# A nanobody against nuclear transport factor 2 from Halieaceae

The binder covers a largely hydrophobic surface of nuclear transport factor 2 from Halieaceae, formed by strands, short stretches of helix and loops that carry a few acidic side chains. All structures and binding effects described here are computed, not measured.

Target sequence: MDYAKAAAAVQQYMDGLTGEDVSVIVDLYADDAQIEDPIGSDIVSGREAITQFYGGVLANIKGAELSGPIRVAANEVAFPFQITIGAGDAPMYMDIIDVFKFNDEGKVVLMRAFWGPENTRS

Starting nanobody: EVQLQASGGGLVQAGGSLRLSCAASRSIDNVIFQGWYRQAPGKQRELVASIDSNGSTYYPDSVKGRFAISRDNAENTVYLQMNSLKPEDTAVYYCNTLLSRFEIFWGQGTQVTVSS

Backbone model:
Amino acid sequence: MDYAKAAAAVQQYMDGLTGEDVSVIVDLYADDAQIEDPIGSDIVSGREAITQFYGGVLANIKGAELSGPIRVAANEVAFPFQITIGAGDAPMYMDIIDVFKFNDEGKVVLMRAFWGPENTRS
Amino acid sequence: EVQLQASGGGLVQAGGSLRLSCAASRSIDNVIFQGWYRQAPGKQRELVASIDSNGSTYYPDSVKGRFAISRDNAENTVYLQMNSLKPEDTAVYYCNTLLSRFEIFWGQGTQVTVSS
């Protein structure tokens, strides 16, 4: 996976999280992809489940932005970012590292999300 | 929509104990974690206890050994047992439940005041 392709995928993910069209995010994933979010939780497998995982929650996301440079190695990219959830007087901020693993077609086959309660602020 | 109701706060002397309750309006599926946070005047809200879907717990050093989180799924309720309370534990305590990093429910706060 070259750096430019990985960066484009990460930017598409950031754009999708703050947009209204769940297909922007889901199109990053292979049909048989898996999500572990956070690490240690039940695995979300396949396009239908992944669509459901993001579906209906985009309205809750008030911000998503990289908090540092992406890291590309082999067929994987790790990236630090912050999301903002909720509106008004009591938003919650979360500091997260996601890792995308790509297949030979440039689709995400595994997404692992690294965050826990210590990474939340409000 | 899930609603959380935190209760059990009050005034207690240092060294005393309180038990907080966080009751959900219905059973909640696919919980990532449930937590207790506290906020003293002029400070940010800080995590004091969490429990994940597997029952694993986390506590910061400031309360470890004194606070215990537990869950009763039949009653849709999460508890915070607070022992050996200190004046610095004085705060408004909030509970939450996370279904994902994108979906968080907060309870209203319950005041805990520890007198010296």

Numbering runs sequentially along each chain and follows no antibody scheme. Each candidate is built on the best design so far, called the reference, and compared with it.

At the start, the binder's CDR3 places F102 among the target's L17, F53, Y54, V57, I61 and I83, while its R101 forms salt bridges with the target's D37 and D98. CDR1, CDR2 and the framework lie against the target's W115, P117 and E118.

## The CDR loops and the target's strands

With S50F+Y58N+F102I in place, predicted binding falls. In CDR2, F50 adds packing on the target's E118, and N58 trades packing on that residue for a hydrogen bond. In CDR3, I102 touches only the target's I83 and I85, losing the helix contacts and a backbone hydrogen bond to N60. That loss is a plausible cause, though the three replacements cannot be separated.

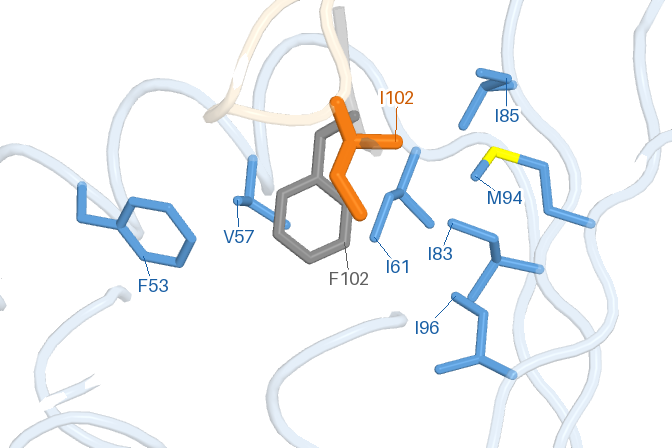
F102I, with the old side chain gray, the new one orange and target residues, including F53, V57, I83 and I85, blue. Dashes in these pictures mark polar contacts in a single prediction; the text follows the consensus of the predictions, so the two can differ.

The computed effect of I32L+I104V is an improvement. In CDR1, L32 packs on the target's P38 and W115, as isoleucine did. In CDR3, the smaller V104 keeps the target's I85 but gives up M92 and M94. These contacts do not explain the gain. Both replacements enter the reference.

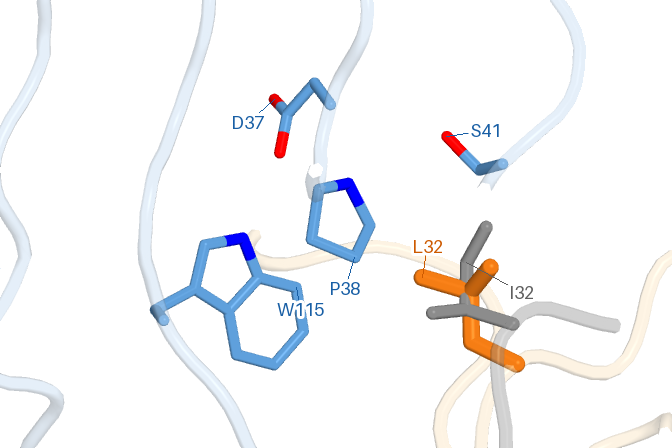
I32L beside the target's D37, P38, S41 and W115.

The complex bearing L98D is predicted to be far looser than with the reference. In CDR3, L98 packs on the target's M92, M94 and W115, whereas aspartate only grazes the last two. The binder's framework Y37 also leaves the target's M92. In this setting, exchanging hydrophobic packing for a charge with no evident partner is probably costly.

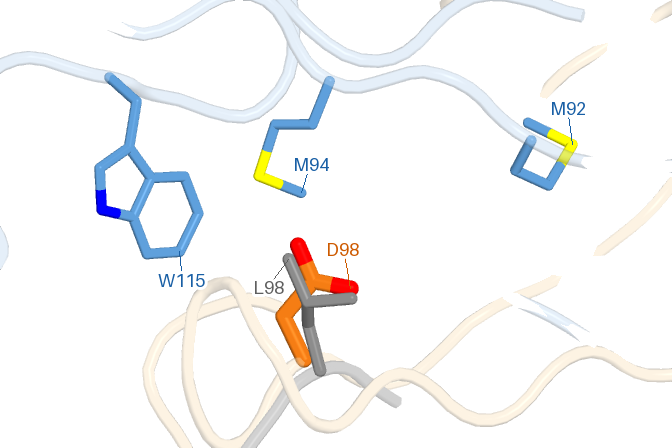
L98D beside the target's M92, M94 and W115.

Carrying F33Y+S56D+F102Y, the binder is expected to bind worse. In CDR1, Y33 keeps the target's W115 and P117 and adds G116. CDR2 position 56 makes no steady contact before or after. Y102 retains most of the phenylalanine's neighbours but loses the target's F53, and the binder's Y37 comes off M92. These modest changes single out no cause.

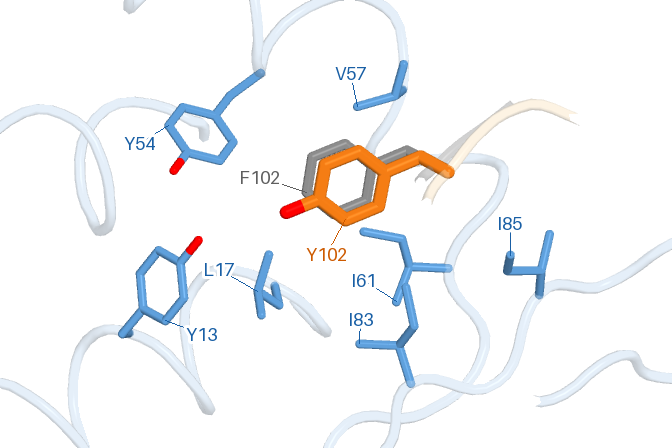
F102Y among the target's Y13, L17, Y54, V57, I61 and I83.

With F102Y alone, predicted binding stays about level, and the reference stands. The ring keeps all its contacts and gains a hydrogen bond to the target's Y13, which may just repay the cost of burying a hydroxyl. The previous loss therefore seems to involve F33Y or S56D, alone or in combination.

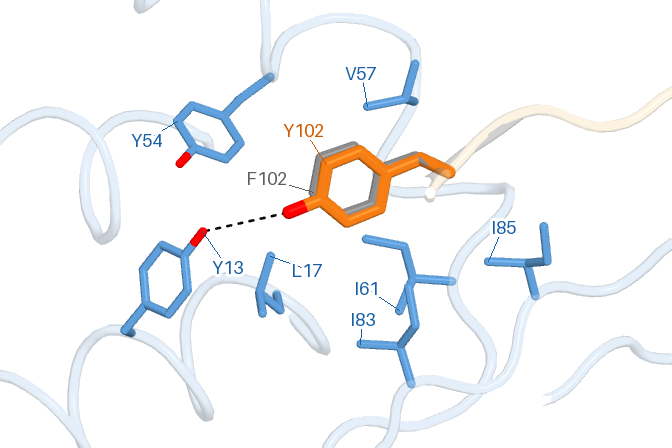
F102Y with the target's Y13, Y54, V57 and I83 around it.

## The surface around the target's W115 and P117

The modelled effect of L32E+F33V+S50T is a reduction in binding. E32 still packs on the target's P38 and W115, and T50 on P117, but V33 no longer reaches W115 and the binder's framework L47 leaves P117. Losing a broad ring and placing a charge against nonpolar side chains could both contribute.

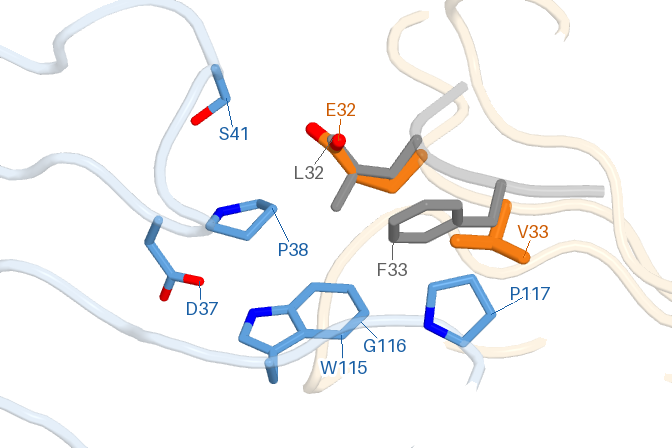
L32E+F33V near the target's P38, W115 and P117.

The complex bearing S100R is predicted to be about as tight as with the reference, which stays unchanged. Serine at this CDR3 position only brushes the target's W115, while arginine forms a salt bridge and a hydrogen bond with D42, the latter to its backbone. However, the binder's R101 loses its hydrogen bond to the target's Y13 and its packing on D37, so gains and losses may cancel.

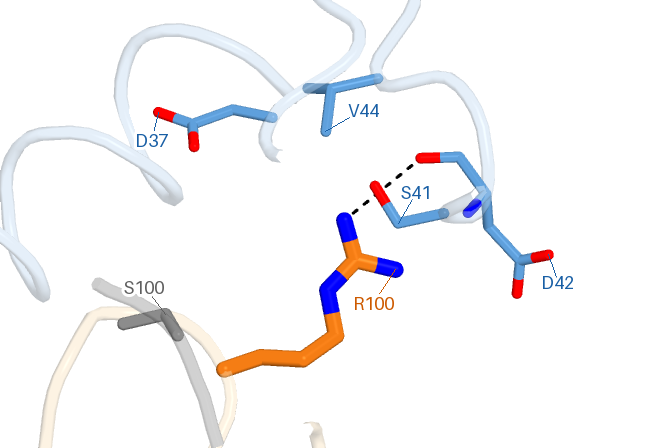
S100R near the target's D37, S41, D42 and V44.

A binder with F33L+F102L is expected to bind less well. L33 keeps the target's P117 but loses W115. L102 touches only V57, I61 and I85, with no hydrogen bond to N60, and the whole pose shifts. Leucine preserves hydrophobicity but may lack the flat surface these sites accommodate.

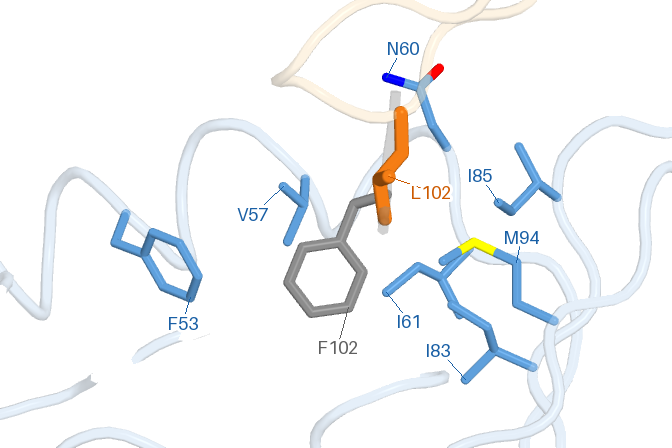
F102L among the target's V57, N60, I61 and I85.

With L32I+N96S in place, predicted binding drops. Restored I32 touches the same target residues as leucine, P38 and W115. At the base of CDR3, N96 barely reaches the target's M92, and serine makes no steady contact. The contacts offer little explanation, and either replacement could be responsible.

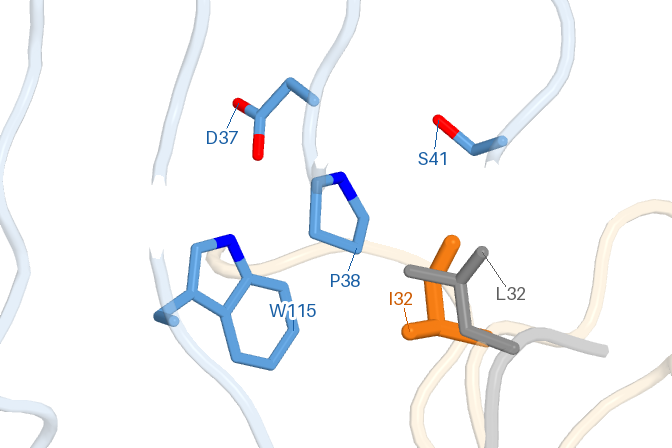
L32I beside the target's P38 and W115.

## CDR3 between the target's helix and acidic loop

The computed effect of F102M is weaker binding. Methionine keeps the target's F53, V57 and I61 and the backbone hydrogen bond to N60, but loses L17, Y54 and I83. This single replacement suggests that a slender, flexible chain fills the hydrophobic pocket less well than an aromatic ring.

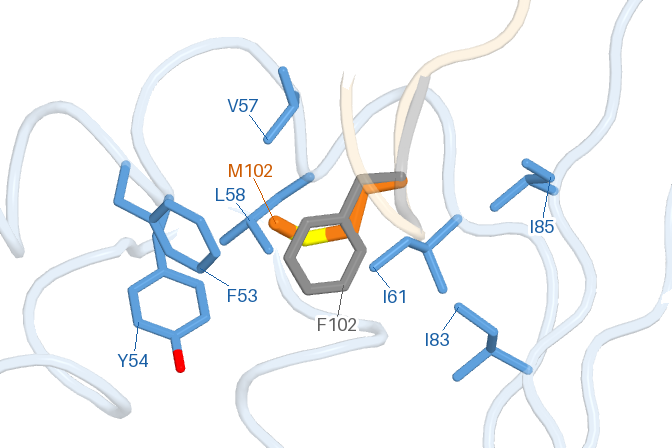
F102M among the target's F53, Y54, V57, I61 and I83.

The complex bearing L32S+S100N+R101K is predicted to be much like the reference in strength, and it is not carried forward. S32 barely meets the target's W115, and N100 has no steady partner. K101 abandons arginine's salt bridges and lies on the target's F53 and G56, with a backbone hydrogen bond to N60. Those salt bridges appear dispensable, at least in this combination.

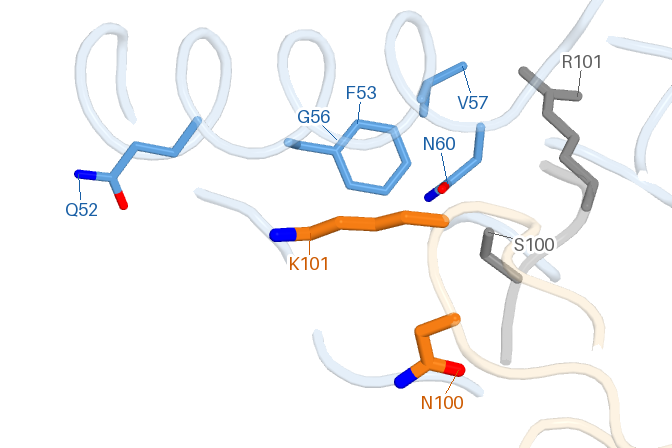
R101K+S100N, with the old binder laid onto the new pose, near the target's F53, G56 and N60.

With S50I+F102V, the binder is expected to bind far worse. No reliable pose emerges, so new contacts cannot be described. Valine removes the ring from the target's hydrophobic pocket, and isoleucine adds bulk where serine lay against the target's P117. Either might disrupt the fit.

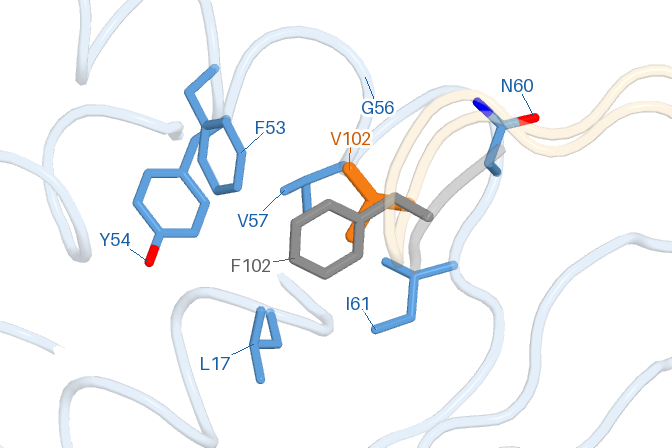
F102V with the target's L17, F53, Y54, V57 and I61.

With L98D+S100R+F102Y in place, predicted binding rises, and this candidate becomes the reference. The pose shifts. Y102 now hydrogen-bonds to the target's D37 and W115 and packs on both, as well as on V57, I61, I83, M94 and I96. R100 hydrogen-bonds to the backbone of the target's D37 and D42 and packs on S41, while the binder's R101 lies against F53. The binder's D98 scarcely touches W115.

Individually, one of these replacements is strongly unfavorable and two are neutral in the predictions. Together they seem to support a different seating of CDR3, in which tyrosine takes over target contacts formerly made by the binder's L98 and R101. The gain belongs to the combination.

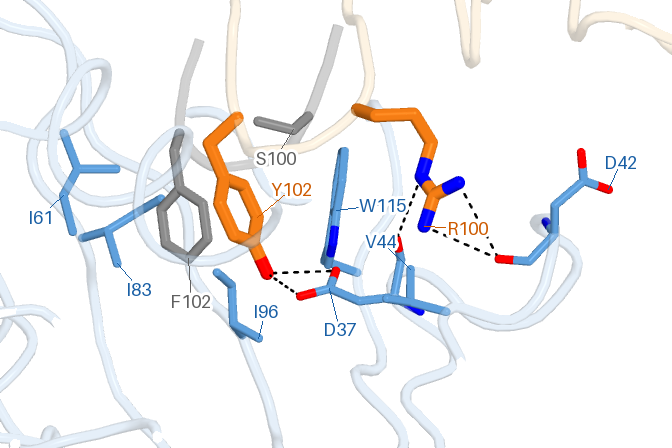
F102Y+S100R with the target's D37, D42, I61, I83, I96 and W115.

The modelled effect of R100H+Y102L is a large reduction in binding. H100 only skims the target's D37 and S41, losing arginine's hydrogen bonds. L102 retains I61, I83 and W115 but has no hydroxyl to bond with D37 or W115. Removing both sets of polar contacts, along with some packing, probably accounts for the decline.

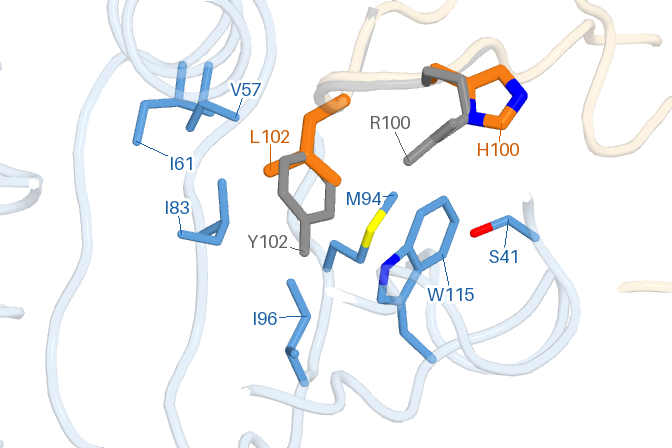
Y102L+R100H near the target's S41, I61, I83 and W115.

The complex bearing R100T+Y102V is predicted to be far looser. T100 loses the target's acidic loop and barely touches W115. V102 gives up tyrosine's hydrogen bonds and sits against V57, N60, I61 and I85. The pose shifts, and the binder's R101 returns to the target's Y13 and D37, but the recovered salt bridge apparently cannot compensate.

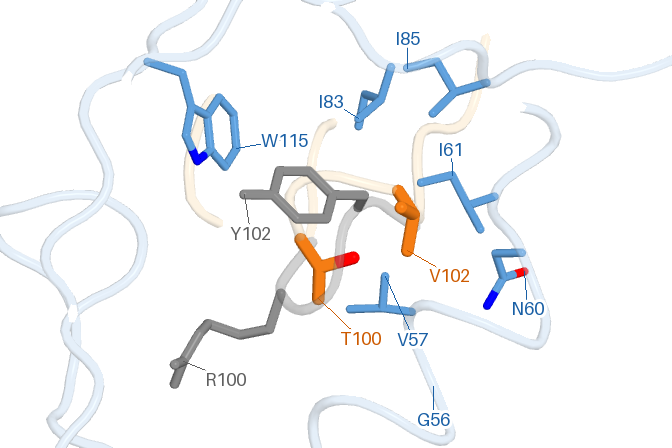
Y102V+R100T near the target's V57, N60, I61, I85 and W115.

A binder carrying L32F+S50R+R100Y is expected to bind much worse, and its placement is too uncertain to assign contacts. Larger side chains replace those against the target's P38 and P117, and the arginine that held the target's acidic loop is gone. Crowding and lost hydrogen bonds are both possible causes.

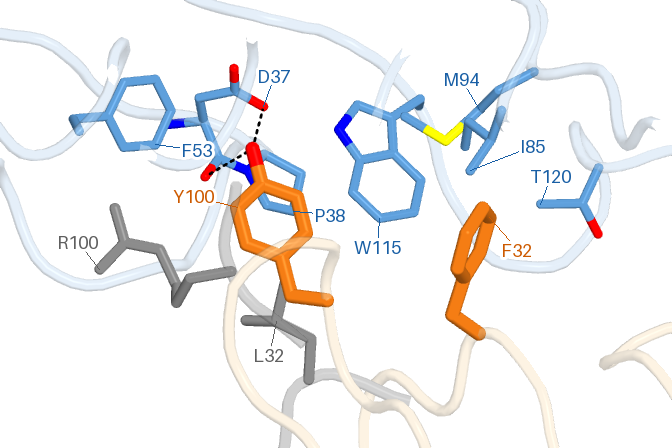
R100Y+L32F with the target's D37, P38 and W115.

With R101A in place, predicted binding rises, and the replacement is kept. Alanine packs on the target's F53, G56 and V57 and keeps the backbone hydrogen bond to N60, just as arginine does in this pose. The binder's R100 loses its contacts with the target's D37 and S41, so the contacts do not explain the gain. Perhaps a methyl group serves here without the cost of immobilizing a long, charged chain.

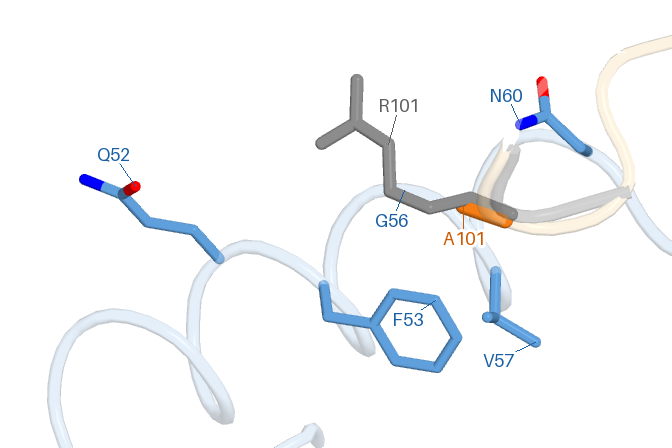
R101A against the target's F53, G56, V57 and N60.

## The whole interface

The best design carries I32L+L98D+S100R+R101A+F102Y+I104V. It is predicted to bind far better than the starting nanobody, and its modelled interface is confident.

Its sequence is: EVQLQASGGGLVQAGGSLRLSCAASRSIDNVLFQGWYRQAPGKQRELVASIDSNGSTYYPDSVKGRFAISRDNAENTVYLQMNSLKPEDTAVYYCNTDLRAYEVFWGQGTQVTVSS

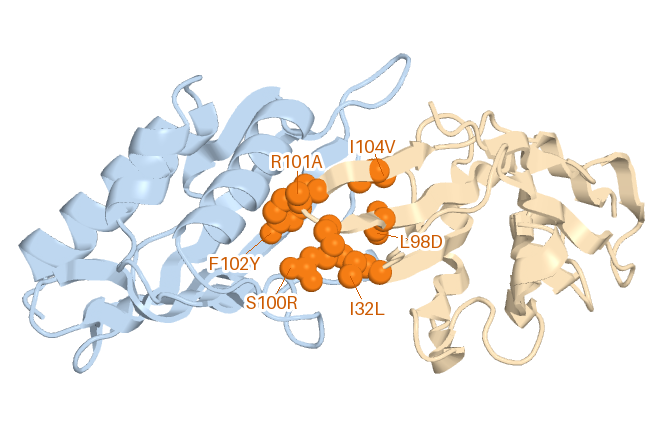
The whole final complex, with the target pale blue, the binder pale orange and side chains that differ from the start as orange spheres.

The predictions favor an aromatic ring at binder position 102. In the final pose, tyrosine packs among the target's V57, I61, I83, M94 and I96 while hydrogen-bonding to D37 and W115. Every candidate with a nonaromatic residue here fares worse, although only methionine is tested alone. Next to it, the favored arrangement has arginine at 100 reaching the backbone of the target's D42 and a small alanine at 101 against the helix.

Around this core, the predictions favor keeping the binder's L32 and F33 on the target's P38, W115 and P117, a small S50 against P117, and V104 on I85. Most of that evidence comes from combined replacements. The binder's Y37, R45, L47, Y58 and W106 complete the interface along the target's M92, P117, E118, T120 and S122.

The changes to avoid are removing the ring at binder position 102 and, more tentatively, losing the ring at 33, enlarging 50 or replacing R100 in the final pose. Aspartate at binder position 98 is disfavored by itself and appears in a favored design only alongside R100 and Y102, so these CDR3 positions are best chosen together.